Interviewer: What surface of the target does the binder cover?

Designer: The target is a MaoC family dehydratase from unclassified Betaproteobacteria, possibly just one domain of it. The binder, a nanobody, covers an exposed strand and a neighbouring helical patch. The structures and effects on binding are a prediction model's best guesses, and none is measured.

Interviewer: The target sequence is: MNPKLYWEDFPAGCARRIGPRRITAKEIVTFARQVDPQPFHVDAESAASFQFGGLIASGWHICALAMRMMCDDHILESAGLGSPGADSIRWKQPLRAEDTITVEATVLETRRSRSRPGVGILRWHWDVKNQHGRSIAELETTGMIRCRSTPENVP

The starting nanobody is: QVQLVESGGGLAKPGGSLRLSCVATGTISDDNINGWYRQAPGKDRELVAEITDEGKTIYADSVKGRFTISRDDAKNAVYLQMSDLKSEDTAVYYCNILIRKSRTRYNSYWMYWGQGTRVTVSS

Numbering sequentially along each chain, rather than by an antibody scheme, how do they meet?

Designer: The binder's CDR3 loop runs along the target strand, making backbone hydrogen bonds to A15, R17 and G19, and reaches the helical residues M69, D72 and D73. The binder's Y37 and E50 also engage target R17. This is our starting template, and any design that improves on the template replaces it.

Interviewer: What comes of swapping L to G at position 98, W to Y at 110 and M to V at 111?

Designer: That design is a far poorer predicted binder. In the template, binder L98 rests against target R17, W110 against C14 and R16, and M111 against A15, R16, R17 and E104. All three swaps shrink side chains, plausibly thinning the cover over the strand, but the variant cannot be placed reliably.

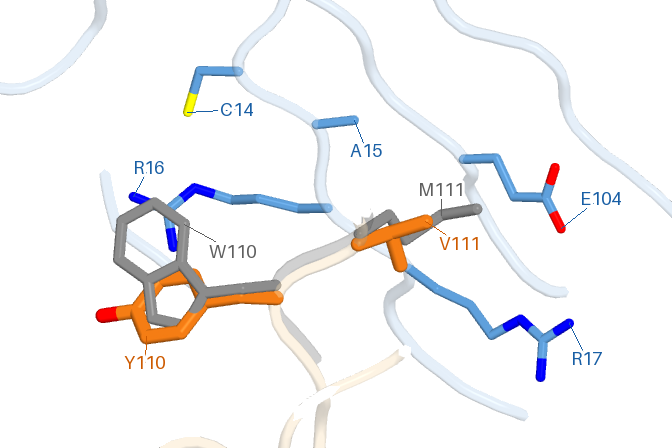
M to V at 111 and W to Y at 110, overlaid on the template near target C14, A15, R16, R17 and E104, with old side chains gray, new ones orange and target residues blue. The close-ups each come from a single predicted structure, whose polar contacts are dashed; the description keeps to bonds found in a majority of the models.

Interviewer: How about E to K at position 50, L to Y at 98 and Y to H at 109?

Designer: Together they are predicted to diminish binding sharply, leaving no dependable pose. All three original residues engage target R17: E50 by a salt bridge, L98 by packing and Y109 through the backbone. Lysine facing arginine could repel, though no swap is isolated.

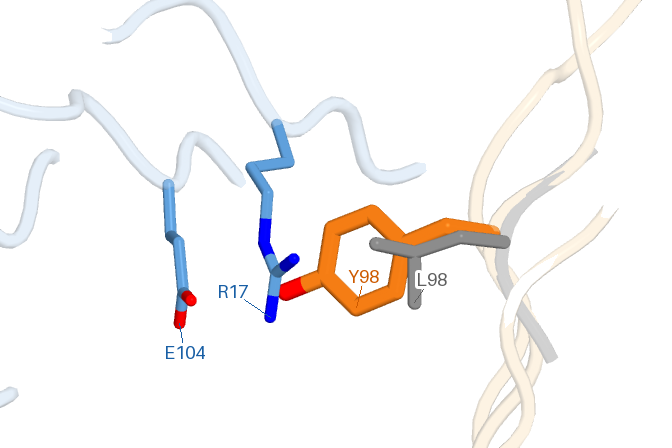
L to Y at 98, overlaid on the template near target R17 and E104.

Interviewer: And Y to K at position 106, S to T at 108 and Y to L at 109?

Designer: This is a much poorer predicted binder, with an uncertain placement. Binder Y106 ordinarily nestles among target I18, R21, M69 and D72, while S108 hydrogen bonds to D73. Lysine lacks the ring's broad face and threonine adds a branch, so either might spoil the fit, as might losing the ring at 109.

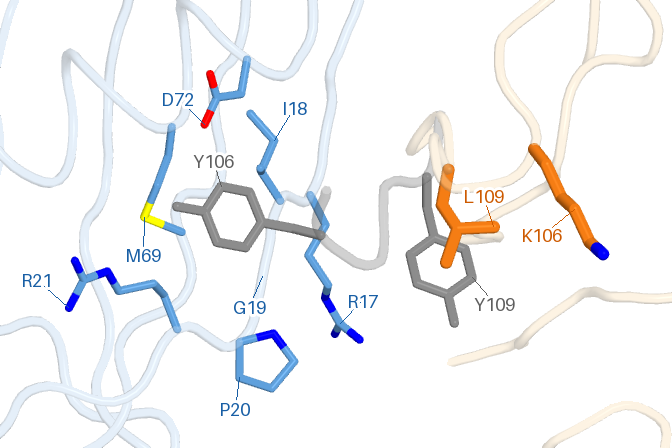
Y to K at 106 and Y to L at 109, overlaid on the template near target R17, I18, R21, M69 and D72.

Interviewer: Take L to I at position 98, R to P at 105 and S to D at 108.

Designer: Predicted binding is greatly diminished, and no pose is trustworthy. Proline removes a positive charge near target R21 and R68, which might seem helpful. But it also constrains the backbone, isoleucine reshapes the contact with target R17, and aspartate puts an acid where serine bonded to the acidic D73.

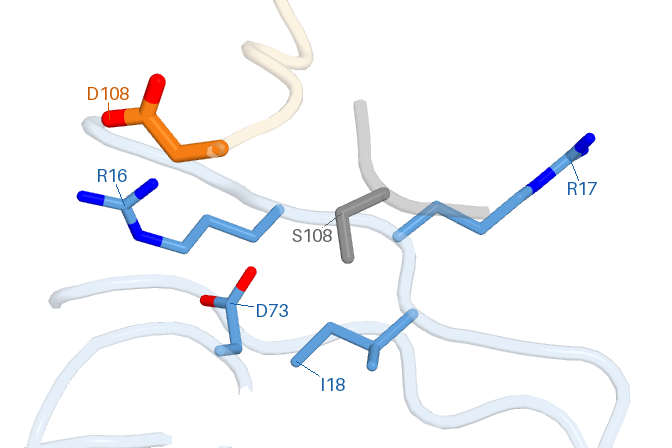
S to D at 108, overlaid on the template near target R16, R17, I18 and D73.

Interviewer: What about I to K at position 33, E to Q at 50 and L to Q at 98?

Designer: It is a poorer predicted binder, though by less than the earlier designs. Its pose is unresolved, but all three positions border target R17, which binder I33 only grazes. Adding a positive charge, removing the salt bridge partner and making 98 polar could each leave that arginine less well accommodated.

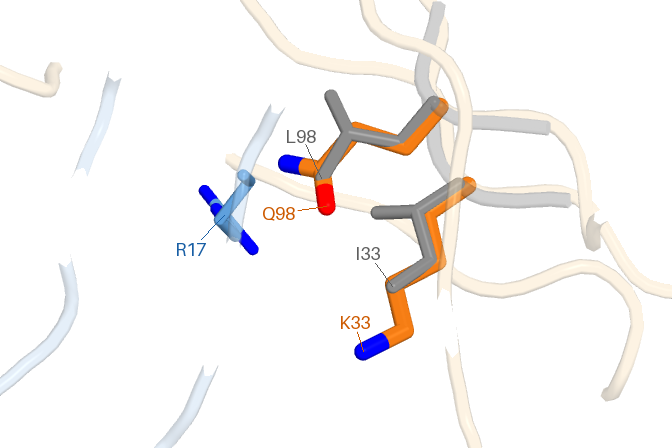
L to Q at 98 and I to K at 33, overlaid on the template near target R17.

Interviewer: What does N to D at position 107 do alone?

Designer: It is predicted to boost binding, and becomes the template. Both residues make the same backbone hydrogen bond to target G19, so that contact does not explain the gain. Negative charge may suit this arginine-rich surface, but that is only an inference.

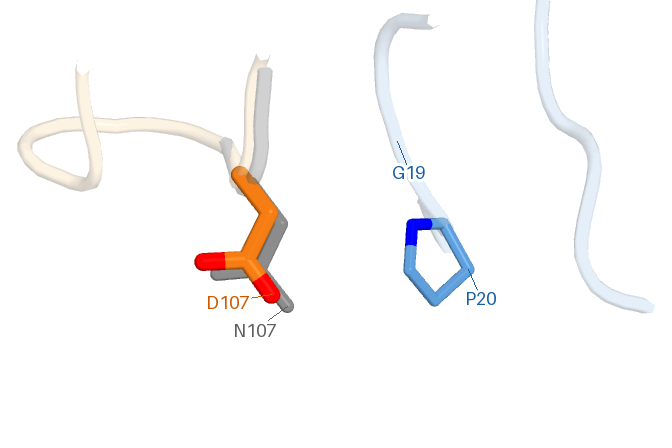
N to D at 107, beside target G19 and P20.

Interviewer: Then K to I at position 101, D to P at 107 and W to Q at 110?

Designer: Predicted binding is about unchanged, so the template stays. At 101, isoleucine gives up a salt bridge to target E77 and a hydrogen bond to D73's backbone, but removes a like charge near R16. Proline keeps the bond to target G19 and adds packing there. Glutamine trades tryptophan's packing for hydrogen bonds to target R16 and A15's backbone. Gains and losses may cancel.

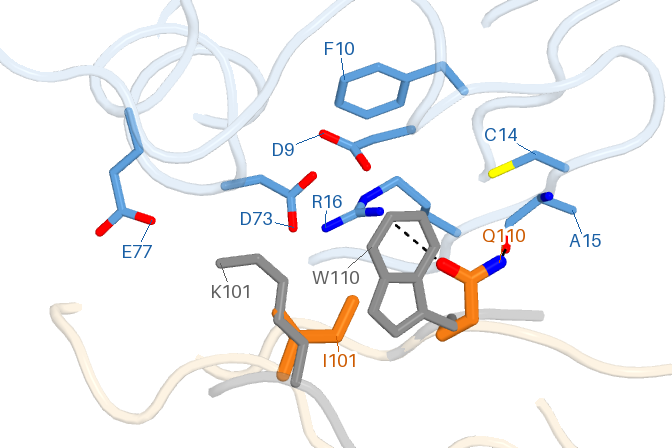
W to Q at 110 and K to I at 101, near target C14, A15, R16, D73 and E77.

Interviewer: Consider L to P at position 98, D to Q at 107 and Y to D at 109.

Designer: That makes a far poorer predicted binder, without a settled pose. Binder L98 supports target R17, while 107 and 109 pair with the strand's backbone. Proline at 98 may distort the base of the loop, and aspartate at 109 replaces a large ring with a small charge.

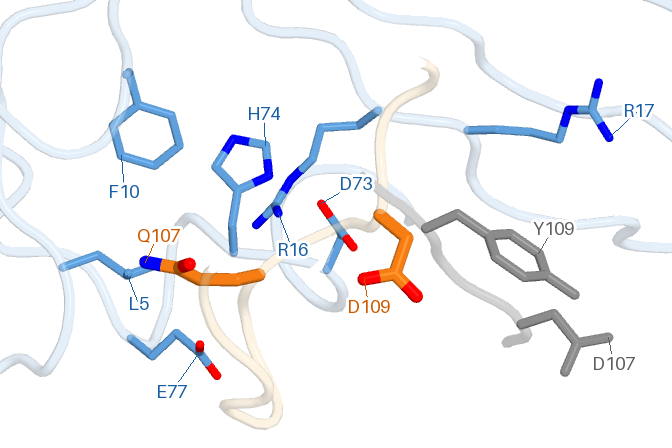
Y to D at 109 and D to Q at 107, overlaid on the template near target R16, R17, D73 and E77.

Interviewer: What about just W to K at position 110?

Designer: That one swap is predicted to diminish binding severely. Tryptophan lies against target C14 and R16, and no reliable pose emerges with lysine. Since the design with glutamine held level, albeit with other swaps, I suspect the positive charge beside R16 matters, beyond the loss of the ring.

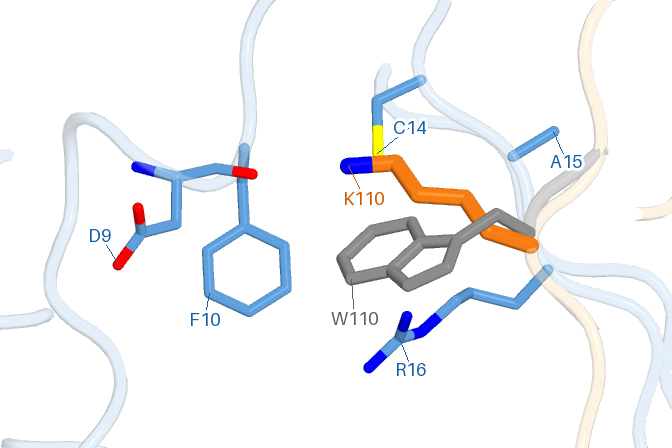
W to K at 110, overlaid on the template near target C14, A15 and R16.

Interviewer: Suppose W to K at position 110 comes with R to E at 105 and Y to F at 106.

Designer: Again it is a much poorer predicted binder with no clear placement. In this template, binder R105 forms a salt bridge with target D72, which glutamate cannot, and phenylalanine drops the hydroxyl of Y106. But lysine at 110 could account for the loss alone, so we learn little about either.

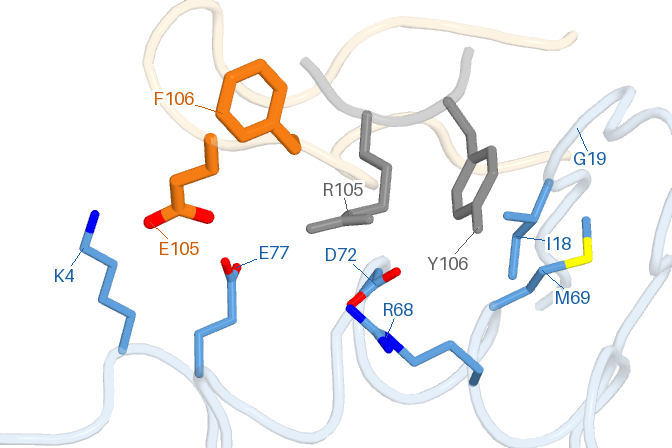
Y to F at 106 and R to E at 105, overlaid on the template near target I18, R68, M69 and D72.

Interviewer: How do K to I at position 101, T to R at 104 and D to P at 107 fare?

Designer: They give a better predicted binder, and all three enter the template. Binder T104 had no steady contact, whereas arginine forms salt bridges with target D73 and E77 and bonds to D73's backbone, despite sitting near R16. It seems to take over the role of K101, as isoleucine there only brushes target R16. Proline keeps the bond to target G19 and leans on G19 and P20. The design that held level shared two of these swaps but also changed 110, so arginine cannot take sole credit.

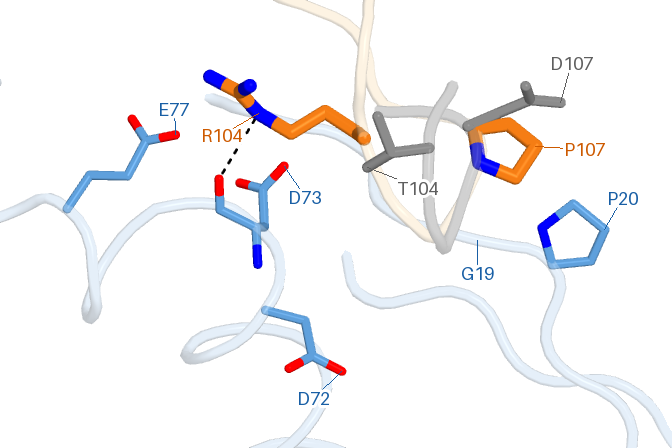
D to P at 107 and T to R at 104, near target G19, P20, D72, D73 and E77.

Interviewer: What if we swap E to F at position 50, S to F at 108 and Y to F at 109?

Designer: The prediction is heavily diminished binding, with the pose in doubt. Phenylalanine can replace neither the salt bridge from binder E50 to target R17 nor the hydrogen bond from S108 to target D73. The backbone bond at 109 could in principle survive.

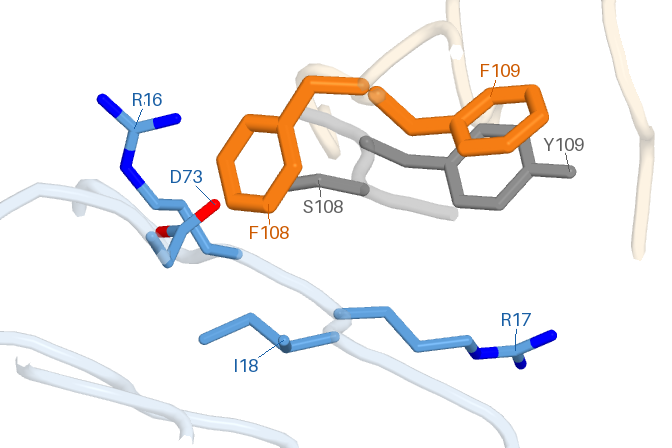
S to F at 108 and Y to F at 109, overlaid on the template near target R16, R17, I18 and D73.

Interviewer: And I to F at position 101, P to L at 107 and S to D at 108?

Designer: This is a far poorer predicted binder that cannot be positioned with confidence. It adds bulk near target R16, removes the proline lying on G19 and P20, and again confronts target D73 with an acid. The swaps' separate effects are unknown.

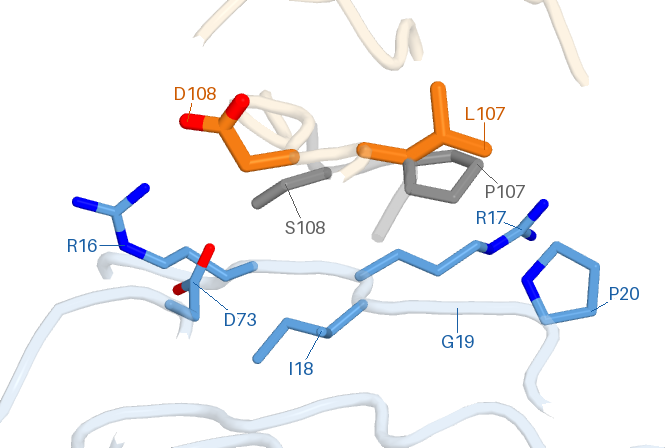
P to L at 107 and S to D at 108, overlaid on the template near target I18, G19, P20 and D73.

Interviewer: What happens with R to K at position 103?

Designer: Predicted binding stays essentially level, and the swap is not kept. Neither side chain makes a lasting contact with the target, and the charge is the same.

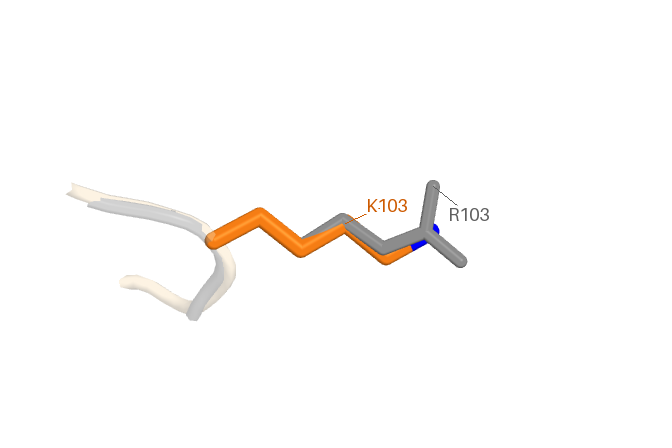
R to K at 103, with no target residue close enough to draw.

Interviewer: And S to I at position 108 by itself?

Designer: It is predicted to diminish binding greatly. Isoleucine presses against target I18, D72 and D73, but serine's hydrogen bond to D73 is gone. Binder R104 also loses its packing and backbone bond with D73, while Y106 gains contacts with target G19 and D72. The extra packing apparently cannot make up for the lost polar bonds.

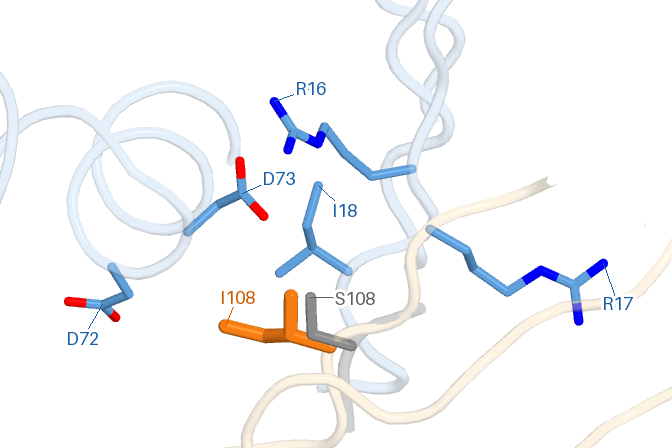
S to I at 108, near target I18, D72 and D73.

Interviewer: What of L to F at position 98, P to Y at 107 and S to G at 108?

Designer: That design is a much poorer predicted binder, and its placement is unclear. Larger rings replace the residues touching target R17 and G19, and glycine has no hydroxyl for target D73. Smallness alone may not suffice at 108, though the other swaps cloud that reading.

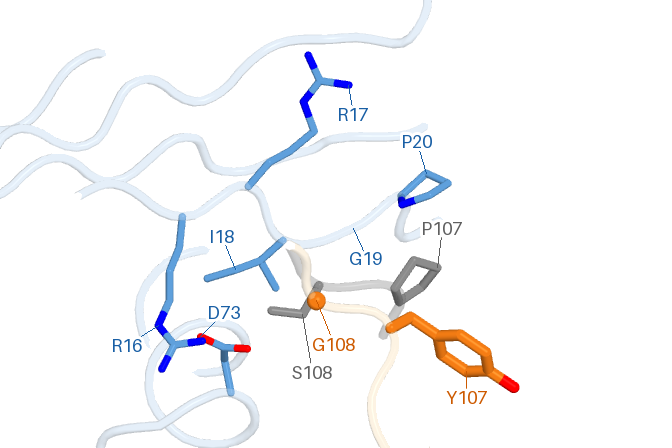
P to Y at 107 and S to G at 108, overlaid on the template near target I18, G19, P20 and D73.

Interviewer: How about S to P at position 102, R to K at 105 and M to I at 111?

Designer: These are predicted to boost binding, and all are carried forward. Position 102 has no steady target contact before or after, lysine keeps the salt bridge to target D72, and isoleucine keeps methionine's contacts along the strand. Binder I101 settles onto target R16, while R104 lets go of D73. The contacts offer no clear explanation, though proline may stiffen the loop.

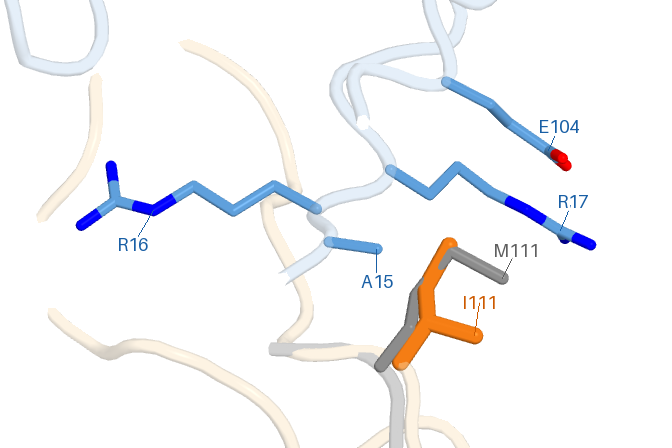
M to I at 111, beside target A15, R16, R17 and E104.

Interviewer: Which design is best overall?

Designer: That one, a far better predicted binder than the start, although its modelled interface is only moderately certain. It carries I101, P102, R104, K105, P107 and I111.

Its sequence is: QVQLVESGGGLAKPGGSLRLSCVATGTISDDNINGWYRQAPGKDRELVAEITDEGKTIYADSVKGRFTISRDDAKNAVYLQMSDLKSEDTAVYYCNILIRIPRRKYPSYWIYWGQGTRVTVSS

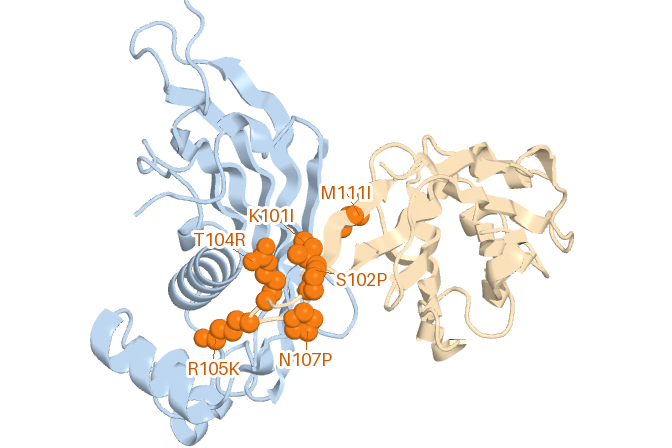
The final complex, with the target pale blue, the binder pale orange and side chains that differ from the start as orange spheres.

Interviewer: So what does this target want from a binder?

Designer: The predictions favor a loop whose positions 107, 109 and 111 pair with the backbone of target G19, R17 and A15. Proline suits 107, and a nonpolar side chain suits 111. The best design keeps aromatic Y106 over target I18 and M69, and W110 over C14 and R16. It surrounds target R17 with Y37, acidic E50 and nonpolar L98, although none of those three was changed alone.

For the target's acidic patch, the predictions favor serine at 108 for D73, with positive residues at 104 and 105 for E77 and D72. They argue most directly against lysine at 110 and isoleucine at 108. Every design that changes 50, 98, 108 or 109 is a poorer predicted binder, so those are best left in place, bearing in mind that most of that evidence comes from combined swaps.